Minibinder design against a DUF4259 domain-containing protein

The target is a DUF4259 domain-containing protein, and the sequence used here may be just one domain of it. Its binding site combines helices and loops, with acidic side chains set among aromatic and aliphatic ones.

Target sequence: MGTWGMGHFDSDTAADFTGSLDDAPPGKREALIEEALTSAARTGAEEYLDAYDGVVAVAAAALLAAQMPGGAPVDSVYGPDDPLPPLDPKLRELAVRALDRVVADESELLELWADVNQDEQWSAGVRSLRASLAGPGGQEAG

Starting binder, a helical design of 80 residues: KKTREERREERRRIREEFLRNAEAEFAAFKKKYRGAPPSTIVSELAGYFMKGVSEEERKERHREGLIAGFAFLALLRASQ

The predicted pose of the binder on its target:
């Protein structure tokens, strides 16, 4: 149940985001991933991060993490069908900020999981994803 | 961009409307999703609410579908 049921691509919203990556020209796909991360990362603490933005930010971060050495591959039929080009490693810092925002207060996605008493399990999966992005050369090392 | 209070109020309205409709069909929904994992239920109902949505409404409709899916999951757990 846990990871596969709370997987980063386990929603129609995430699948629609990854489908939009497949529909976009390959040279535009990084910009779509950066945009998804930015929407979450730049939502201020006194603003409200809606659930759509939370879902696509987590999906975008997972795609970035899959490109890291030792990163978990995207093992979901709901991930993109086409391989992504190498993504700019500078996006890893943005992704860490986005994931921190998604599990912080004033996050609608966190509130939805809390409403069904599964926010701790879901948040643990997001924190594991964050840790993979903050690996060698990550935010604490830099 | 809408205020956080406006977004929370929208969520309450979406949840209330869905639960009102779901009570009329709750037995059928409960049978269809009996034994399904919570994440599957949320995903399936979010997709259900995407039917017939234009591209311009896609982001907001996805949010509405997520809200409805979690509301239905909460209803199922309360009925057990």
């Amino acid at each position: 149940m846990g990871t596969w049921g709370m997987g980063h691509f386990d929603s129609d919203t995430a699948a629609d985001f990854t489908g939009s990556l497949d529909d976009a020209p390959p040279g535009k796909r990084e910009a779509l991933i950066e945009e998804a991360l930015t929407s979450a990362a730049r939502t201020g603490a006194e603003e409200y991060l809606d659930a759509y933005d939370g879902v696509v930010a987590v999906a975008a971060a997972a795609l970035l993490a899959a490109q890291m050495p030792g990163g978990a591959p995207v093992d979901s039929v709901y991930g993109p069908d086409d391989p992504l080009p190498p993504l700019d490693p500078k996006l890893r810092e943005l992704a860490v900020r986005a994931l921190d925002r998604v599990v912080a207060d004033e996050s609608e996605l966190l509130e939805l999981w809390a409403d069904v008493n599964q926010d701790e399990q879901w948040s643990a999966g997001v924190r594991s994803l964050r840790a993979s992005l903050a690996g060698p050369g990550g935010q604490e090392a830099g | 961009k809408k205020t956080r209070e406006e977004r929370r109020e929208e969520r309450r309205r979406i949840r209330e409307e869905f639960l009102r409709n779901a009570e009329a069909e709750f037995a059928a929904f409960k049978k269809k999703y009996r034994g399904a994992p919570p994440s599957t239920i949320v995903s399936e109902l979010a997709g259900y609410f995407m039917k017939g949505v234009s591209e311009e409404e896609r982001k907001e409709r996805h949010r509405e579908g997520l809200i409805a899916g979690f509301a239905f999951l909460a209803l199922l757990r309360a009925s057990q």

All structures and outcomes here are computed, and none has experimental confirmation. Each mutant is made from and compared with the parent, meaning the best design so far.

At the start, the binder's first helix lays arginines against target Tyr48, Asp50, Glu108 and Glu111. Its fourth helix presents His62, Leu66 and Phe70 to a surface that runs from target Tyr52 and Thr13 to Leu112 and Trp113.

R8M and A46Y on the binder: predicted binding is flat against the parent. Binder position 8 loses its salt bridge to target Glu111. On the second helix, Ala46 only grazed target Asp12, whereas Tyr46 lies against Met1, Gly2 and Asp12 and hydrogen-bonds to the Met1 backbone. The gains may offset the losses, and the parent stays.

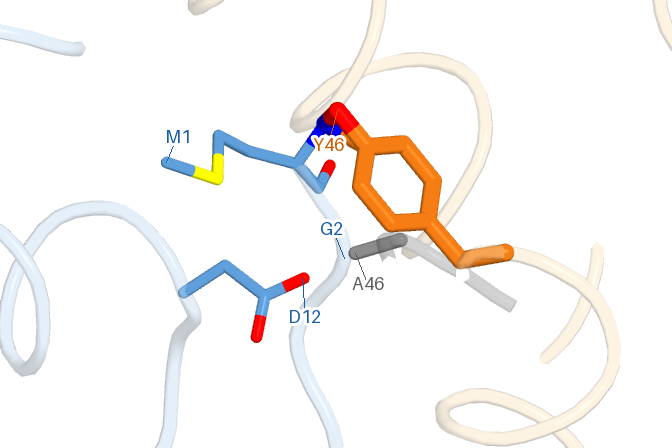
A46Y beside target Met1, Gly2 and Asp12, with the old binder laid onto the new pose, the old side chain gray, the new one orange and target residues blue. Only one of the repeated predictions is pictured each time, with dashes for its possible hydrogen bonds; the text goes by what most predictions agree on, which may be fewer bonds.

Looking at R11Y, L66Y and L73E, the predicted binding verdict is unfavorable. The mutant has no reliable pose and is dropped. In the parent, binder Arg11 pairs with target Glu108 and Glu111, Leu66 sits against target Ala51 and Val55, and Leu73 has no steady partner. Lost charge pairing or crowding by Tyr66 could be responsible.

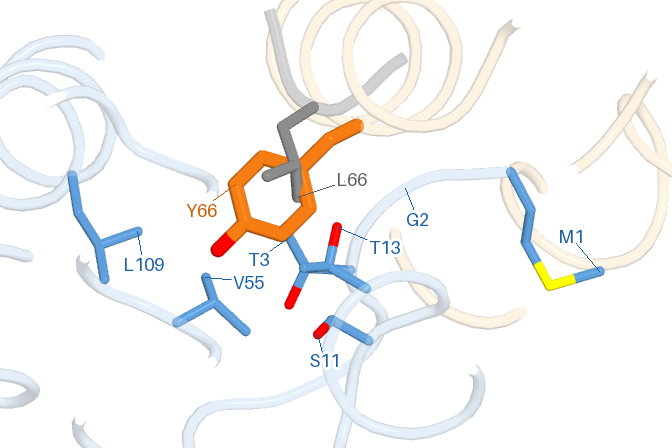
L66Y with target residues including Thr3, Thr13, Val55 and Leu109.

Consider A46G with A68K, which tends to improve predicted binding. Binder position 46 goes from brushing target Asp12 to brushing Met1, and position 68, on the fourth helix, has no steady contact before or after. Glycine may leave room for the target's N-terminus, but the contacts do not explain the gain. This mutant becomes the parent.

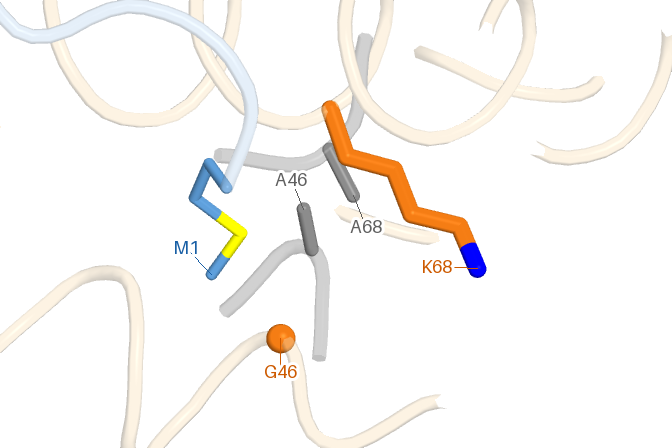
A46G and A68K with target Met1, the old binder laid onto the new pose.

The combination of R4G, R63Q and L66H is likely a setback for binding. Binder Arg4 had engaged target Glu46, Tyr48 and Glu106, while Gly4 hardly reaches the surface. At binder position 63, a salt bridge to target Glu108 gives way to a hydrogen bond with Asp50. His66 hydrogen-bonds to target Thr3 and Thr13 but loses leucine's packing on Val55. The new polar contacts apparently do not repay these losses, and the mutant is discarded.

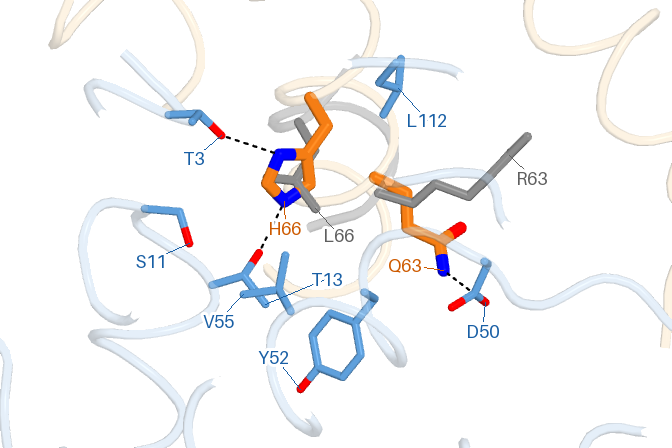
L66H and R63Q with target residues including Thr3, Thr13, Asp50, Tyr52 and Val55.

V42Y, R58F and K68F on the binder: predicted binding is far down on the parent, which stays. No dependable pose emerges. Binder Val42 had rested on target Met1, Arg58 on the third helix had paired with target Asp16, and Lys68 had no steady contact. The aromatic rings remove that charge pair and may crowd the target's N-terminus, but their effects cannot be separated.

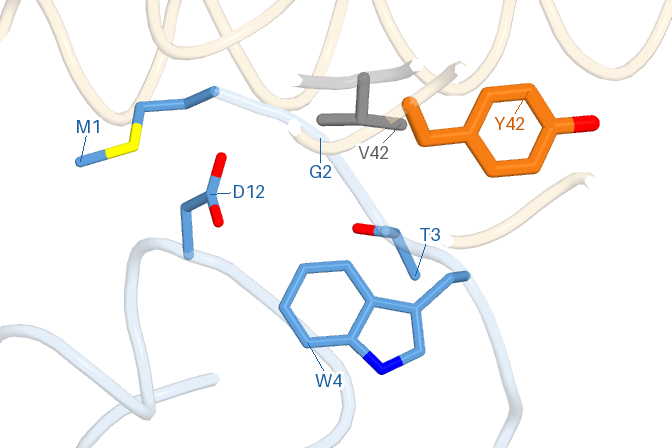
V42Y with target Met1, Gly2, Thr3, Trp4 and Asp12.

Looking at G46V and I67V, the computed verdict is unfavorable, so neither is kept. Binder Val46 presses on target Asp12, where glycine only skimmed Met1, and the pose shifts. Position 67 remains at the fringe of target Glu108 and Leu112. A branched side chain at 46 may disturb the seating, though bulk alone is a poor explanation, since the earlier Tyr46 mutant held level with its own parent.

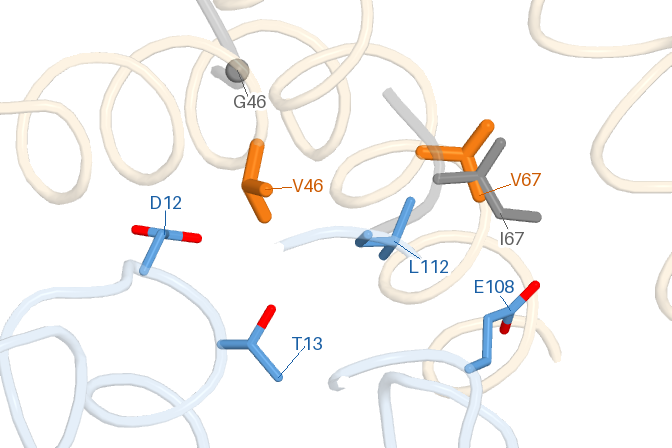
G46V and I67V with target Asp12, Thr13, Glu108 and Leu112, the old binder laid onto the new pose.

Consider R4A with R7Y, which improves predicted binding by a large margin. Binder Ala4 gives up arginine's links to target Glu46 and Glu106 but still touches Tyr48. Binder Tyr7 replaces a salt bridge to target Asp50 with packing against both Tyr48 and Asp50. A methyl group and a ring may fit this aromatic patch better than long, flexible arginines do, even on an acidic target. Both mutations are carried forward.

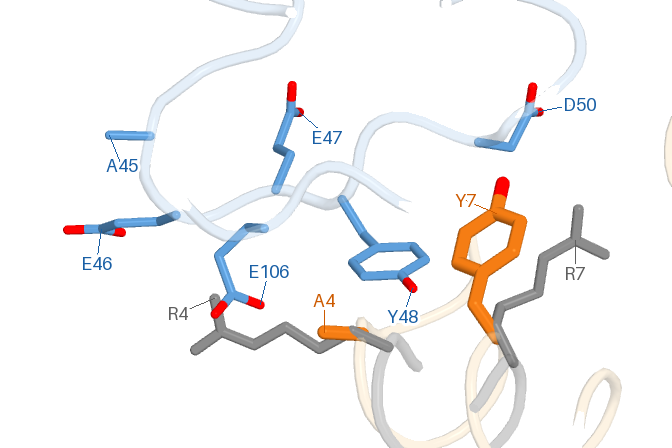
R4A and R7Y with target residues including Glu46, Tyr48, Asp50 and Glu106.

The set T40E, K51A and H62P is likely an improvement in binding, and it gives the next parent. Binder positions 40 and 51, on the second helix, make no steady target contact before or after. Pro62 drops histidine's hydrogen bonds to target Thr13 and Asp16 and keeps only the packing on Tyr52, while binder Phe18 and Phe49 now reach target Met1. Proline may suit the early part of the fourth helix, but it cannot be credited separately.

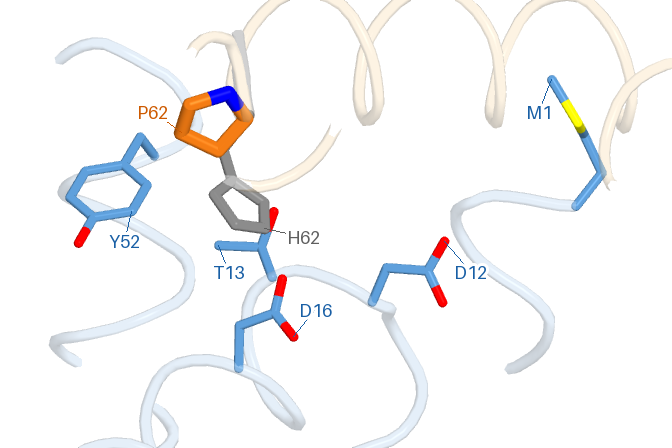
H62P with target Met1, Asp12, Thr13, Asp16 and Tyr52.

M50Y and L73K on the binder: predicted binding is about level, and the parent stays. Binder Met50 lay against target Met1, whereas Tyr50 just grazes Asp12. Binder Lys73 rests on target Thr3 and Trp113, probably through its aliphatic stem, where leucine made only glancing contact with Trp113 and Val116. Packing lost at one position may be recovered at the other.

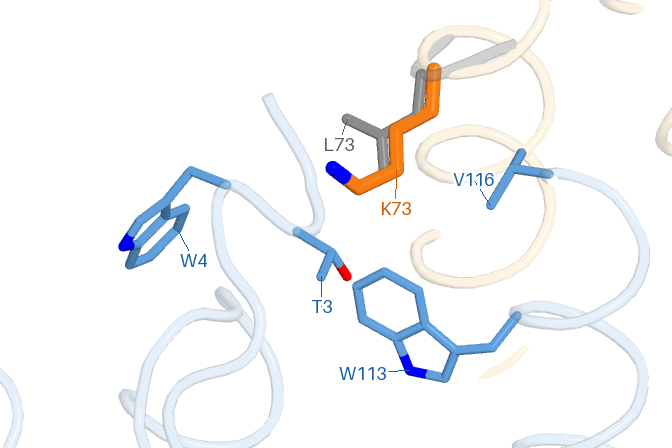
L73K with target Thr3, Trp4, Trp113 and Val116.

Looking at E23T, M50Y and L66V, the predicted verdict is unfavorable, and they are set aside. Binder position 23, on the first helix, has no steady contact either way. Tyr50 keeps the contact with target Met1, and Val66 keeps leucine's partners, target Thr13, Ala51 and Val55. Binder Phe18 and Phe49, however, let go of Met1, which may account for the decline.

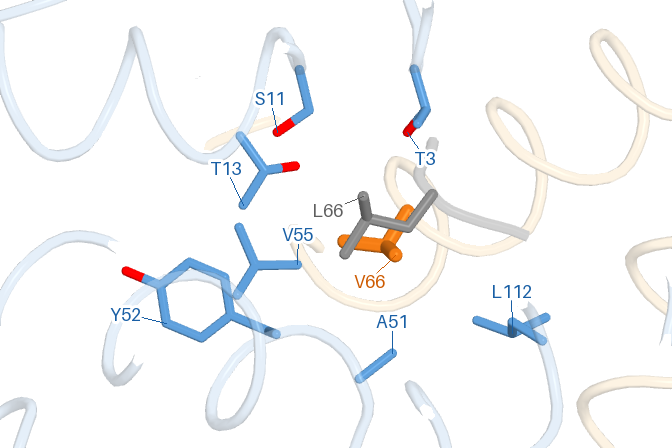
L66V with target residues including Thr13, Ala51, Tyr52 and Val55.

Consider R11E, R58Q and L73V, which together tend to worsen predicted binding sharply. Binder Glu11 loses arginine's hydrogen bond to target Tyr48 and its salt bridges to Glu108 and Glu111, and it puts a negative charge near Asp115. Binder Gln58 hydrogen-bonds to target Thr13 and Asp16 in place of the Asp16 salt bridge, and Val73 settles on target Val116. Charge reversal beside an acidic helix is the most plausible cause, although several contacts with target Met1 also vanish. The parent stays.

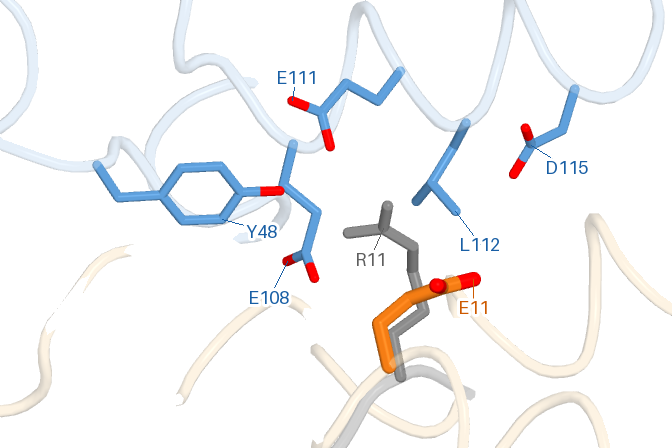
R11E with target Tyr48, Glu108, Glu111, Leu112 and Asp115.

The mutant with A4S, F18K and L73Q is likely a major setback for binding. It has no trustworthy pose and is dropped. In the parent, binder Ala4 touches target Tyr48, Phe18 lies on target Met1, and Leu73 brushes target Trp113 and Val116. All become polar, which may weaken these nonpolar contacts or the binder's own fold.

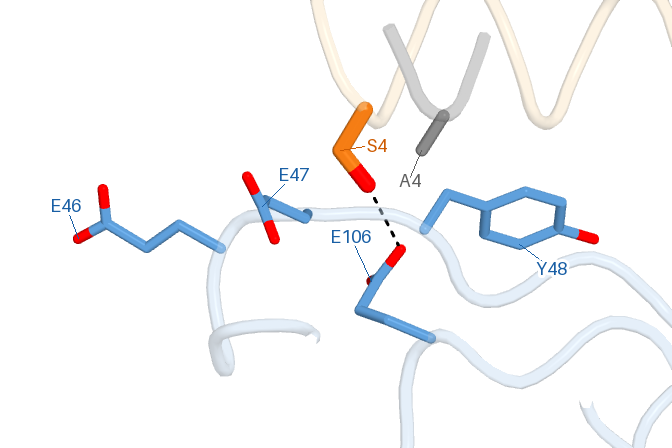
A4S with target Glu46, Glu47, Tyr48 and Glu106.

P37S and L66V on the binder: predicted binding is down against the parent, so neither is kept. Binder position 37, in a loop, has no steady contact before or after, and Val66 again meets target Thr13, Ala51 and Val55. Elsewhere, binder Phe18 leaves target Met1 and binder Arg63 no longer packs against target Glu108. A looser loop or the shorter valine could have altered the fit.

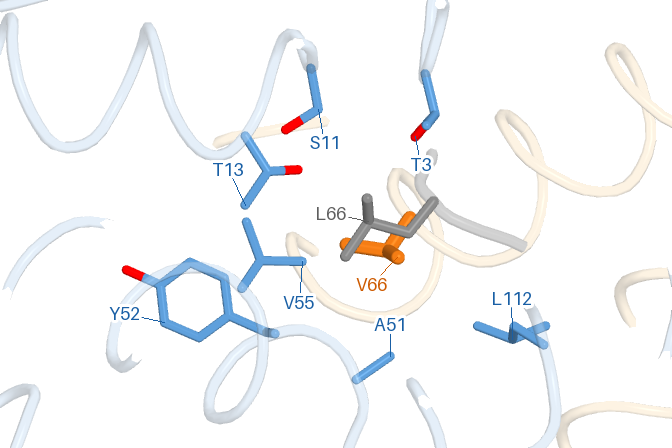
L66V with target residues including Thr3, Thr13, Ala51 and Val55.

Looking at Y7F, R8E and F70D, the computed verdict is strongly unfavorable. No convincing pose forms, and the parent stays. Binder Tyr7, which lay on target Tyr48 and Asp50, loses only its hydroxyl. The other mutations look more disruptive: Glu8 replaces an arginine paired with target Glu106 and Glu111, and Asp70 replaces a ring nestled among target Thr3, Leu109, Leu112 and Trp113. Charge repulsion and a carboxylate in a hydrophobic patch could both contribute.

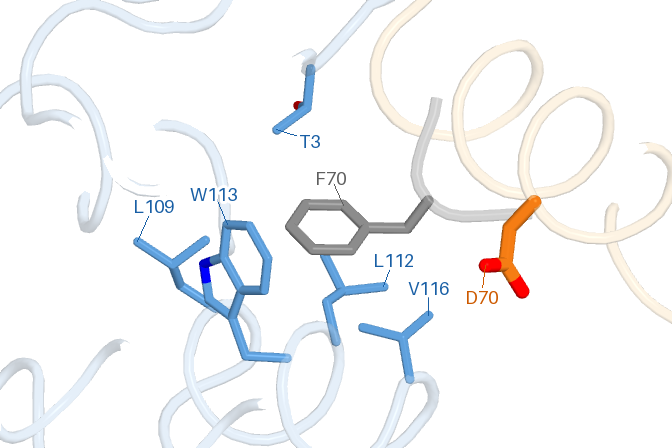
F70D with target Thr3, Leu109, Leu112, Trp113 and Val116, the mutant laid onto the parent's pose.

Consider M50Y with V53T, which tends to leave predicted binding alone. Binder Tyr50 only skims target Met1 and Asp12, where methionine packed against Met1, and loop position 53 has no steady contact either way. Tyrosine seems tolerated here without adding anything, and the parent is unchanged.

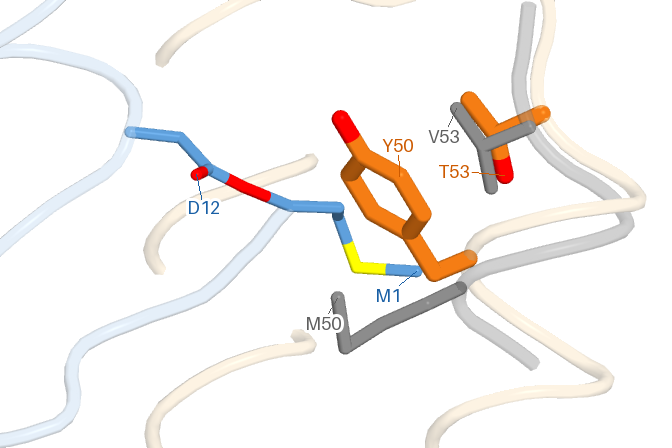
M50Y and V53T with target Met1 and Asp12.

The pair R11K and R77K is likely a wash for binding, and it is not adopted. Binder Lys11 retains arginine's contacts with target Tyr48, Leu112 and Glu111, although it no longer forms a salt bridge with Glu108. Near the end of the fourth helix, Lys77 hydrogen-bonds to the backbone of target Val116, a residue that arginine only brushed. A long, positive side chain of either kind appears to serve at position 11.

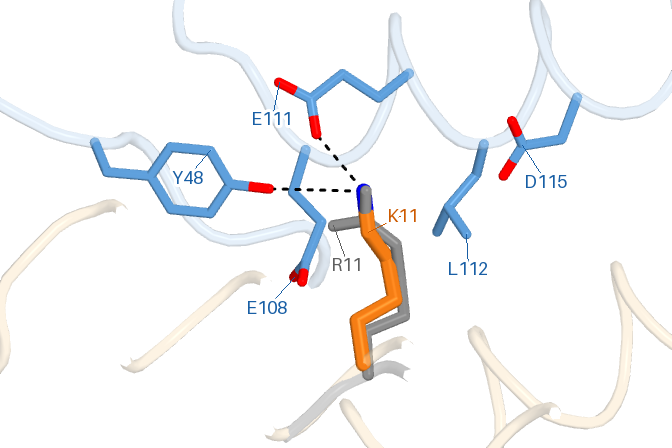
R11K with target Tyr48, Glu108, Glu111, Leu112 and Asp115.

M50I and R63N on the binder: predicted binding is far down, and the parent stays. Binder Ile50 still rests on target Met1. Asn63 still touches target Asp50 and hydrogen-bonds to Glu108 and the Tyr52 backbone, but the Glu108 salt bridge is gone. Together with the earlier R63Q mutant, this suggests that a neutral amide is a poor substitute between these acids, though neither mutation was tested alone.

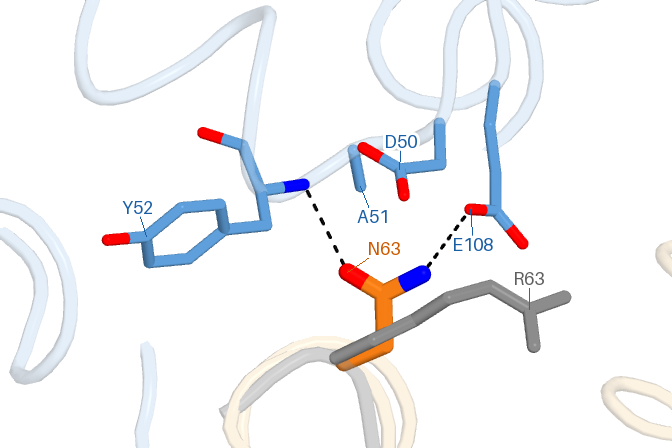
R63N with target Asp50, Ala51, Tyr52 and Glu108.

Looking at M50Y, L66V and F72L, the predicted verdict is favorable, and all are kept. Binder Tyr50 now lies against target Met1 and Asp12 and hydrogen-bonds to Asp16. Val66 adds target Tyr52 to its partners, and Leu72, on the fourth helix, preserves phenylalanine's contact with Met1. Binder Lys68 also reaches Met1, and Gly46 forms a backbone-to-backbone hydrogen bond with it. M50Y and L66V fared worse on the same parent when joined by E23T instead of F72L, so their value seems to depend on context. The smaller Leu72 may let the target's N-terminus settle in.

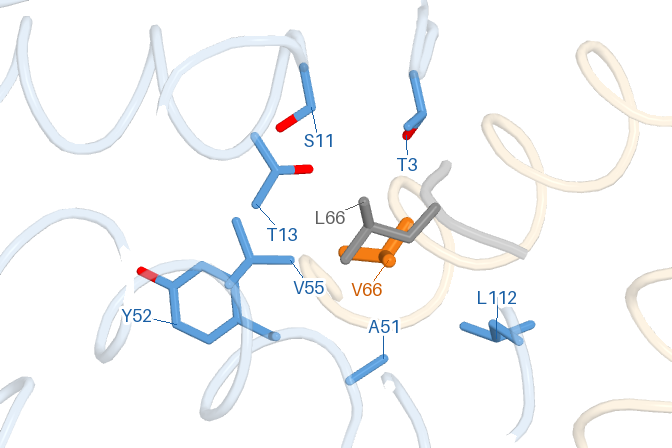
L66V with target residues including Thr13, Ala51, Tyr52 and Val55.

This last mutant is the best design overall and is predicted to bind far better than the start, with a confidently modelled interface. It carries R4A, R7Y, T40E, A46G, M50Y, K51A, H62P, L66V, A68K and F72L.

Final binder: KKTAEEYREERRRIREEFLRNAEAEFAAFKKKYRGAPPSEIVSELGGYFYAGVSEEERKERPREGVIKGFALLALLRASQ

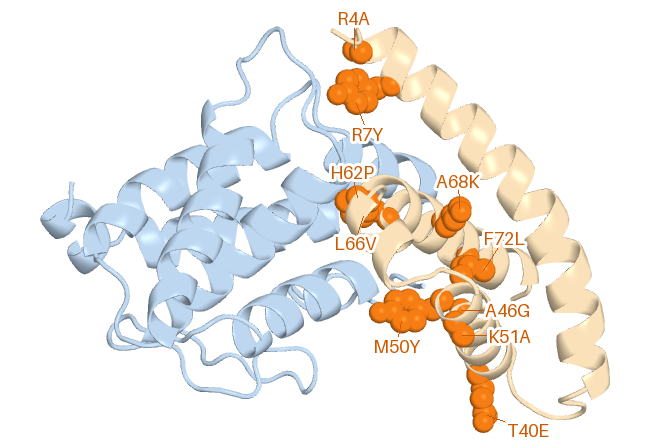
The whole final complex, with the target pale blue, the binder pale orange and side chains that differ from the start as orange spheres.

The predictions favor a binder that covers the target's nonpolar patches and places positive charges beside its acids. Target Tyr48 is best met by a small Ala4 and an aromatic Tyr7. Binder Arg8 and Arg11 face target Glu106, Glu108 and Glu111, with lysine tolerated at 11 and the charge at 8 apparently less essential. Binder Arg58 pairs with target Asp16, and Arg63 with target Glu108.

Along the fourth helix, the favored residues are Pro62 against target Tyr52, an aliphatic side chain at 66 against Ala51 and Val55, and Phe70 against Leu109, Leu112 and Trp113. Target Met1 is best enclosed by binder Phe18, Phe49, Tyr50, Lys68 and Leu72, with Gly46 offering its backbone.

The changes to avoid, judging from the predictions, are acids at binder positions 8, 11 and 70, loss of the positive charge at 58 or 63, a polar residue at 18, histidine or tyrosine at 66, and valine at 46. Each was tested alongside other mutations, so these warnings remain inferences.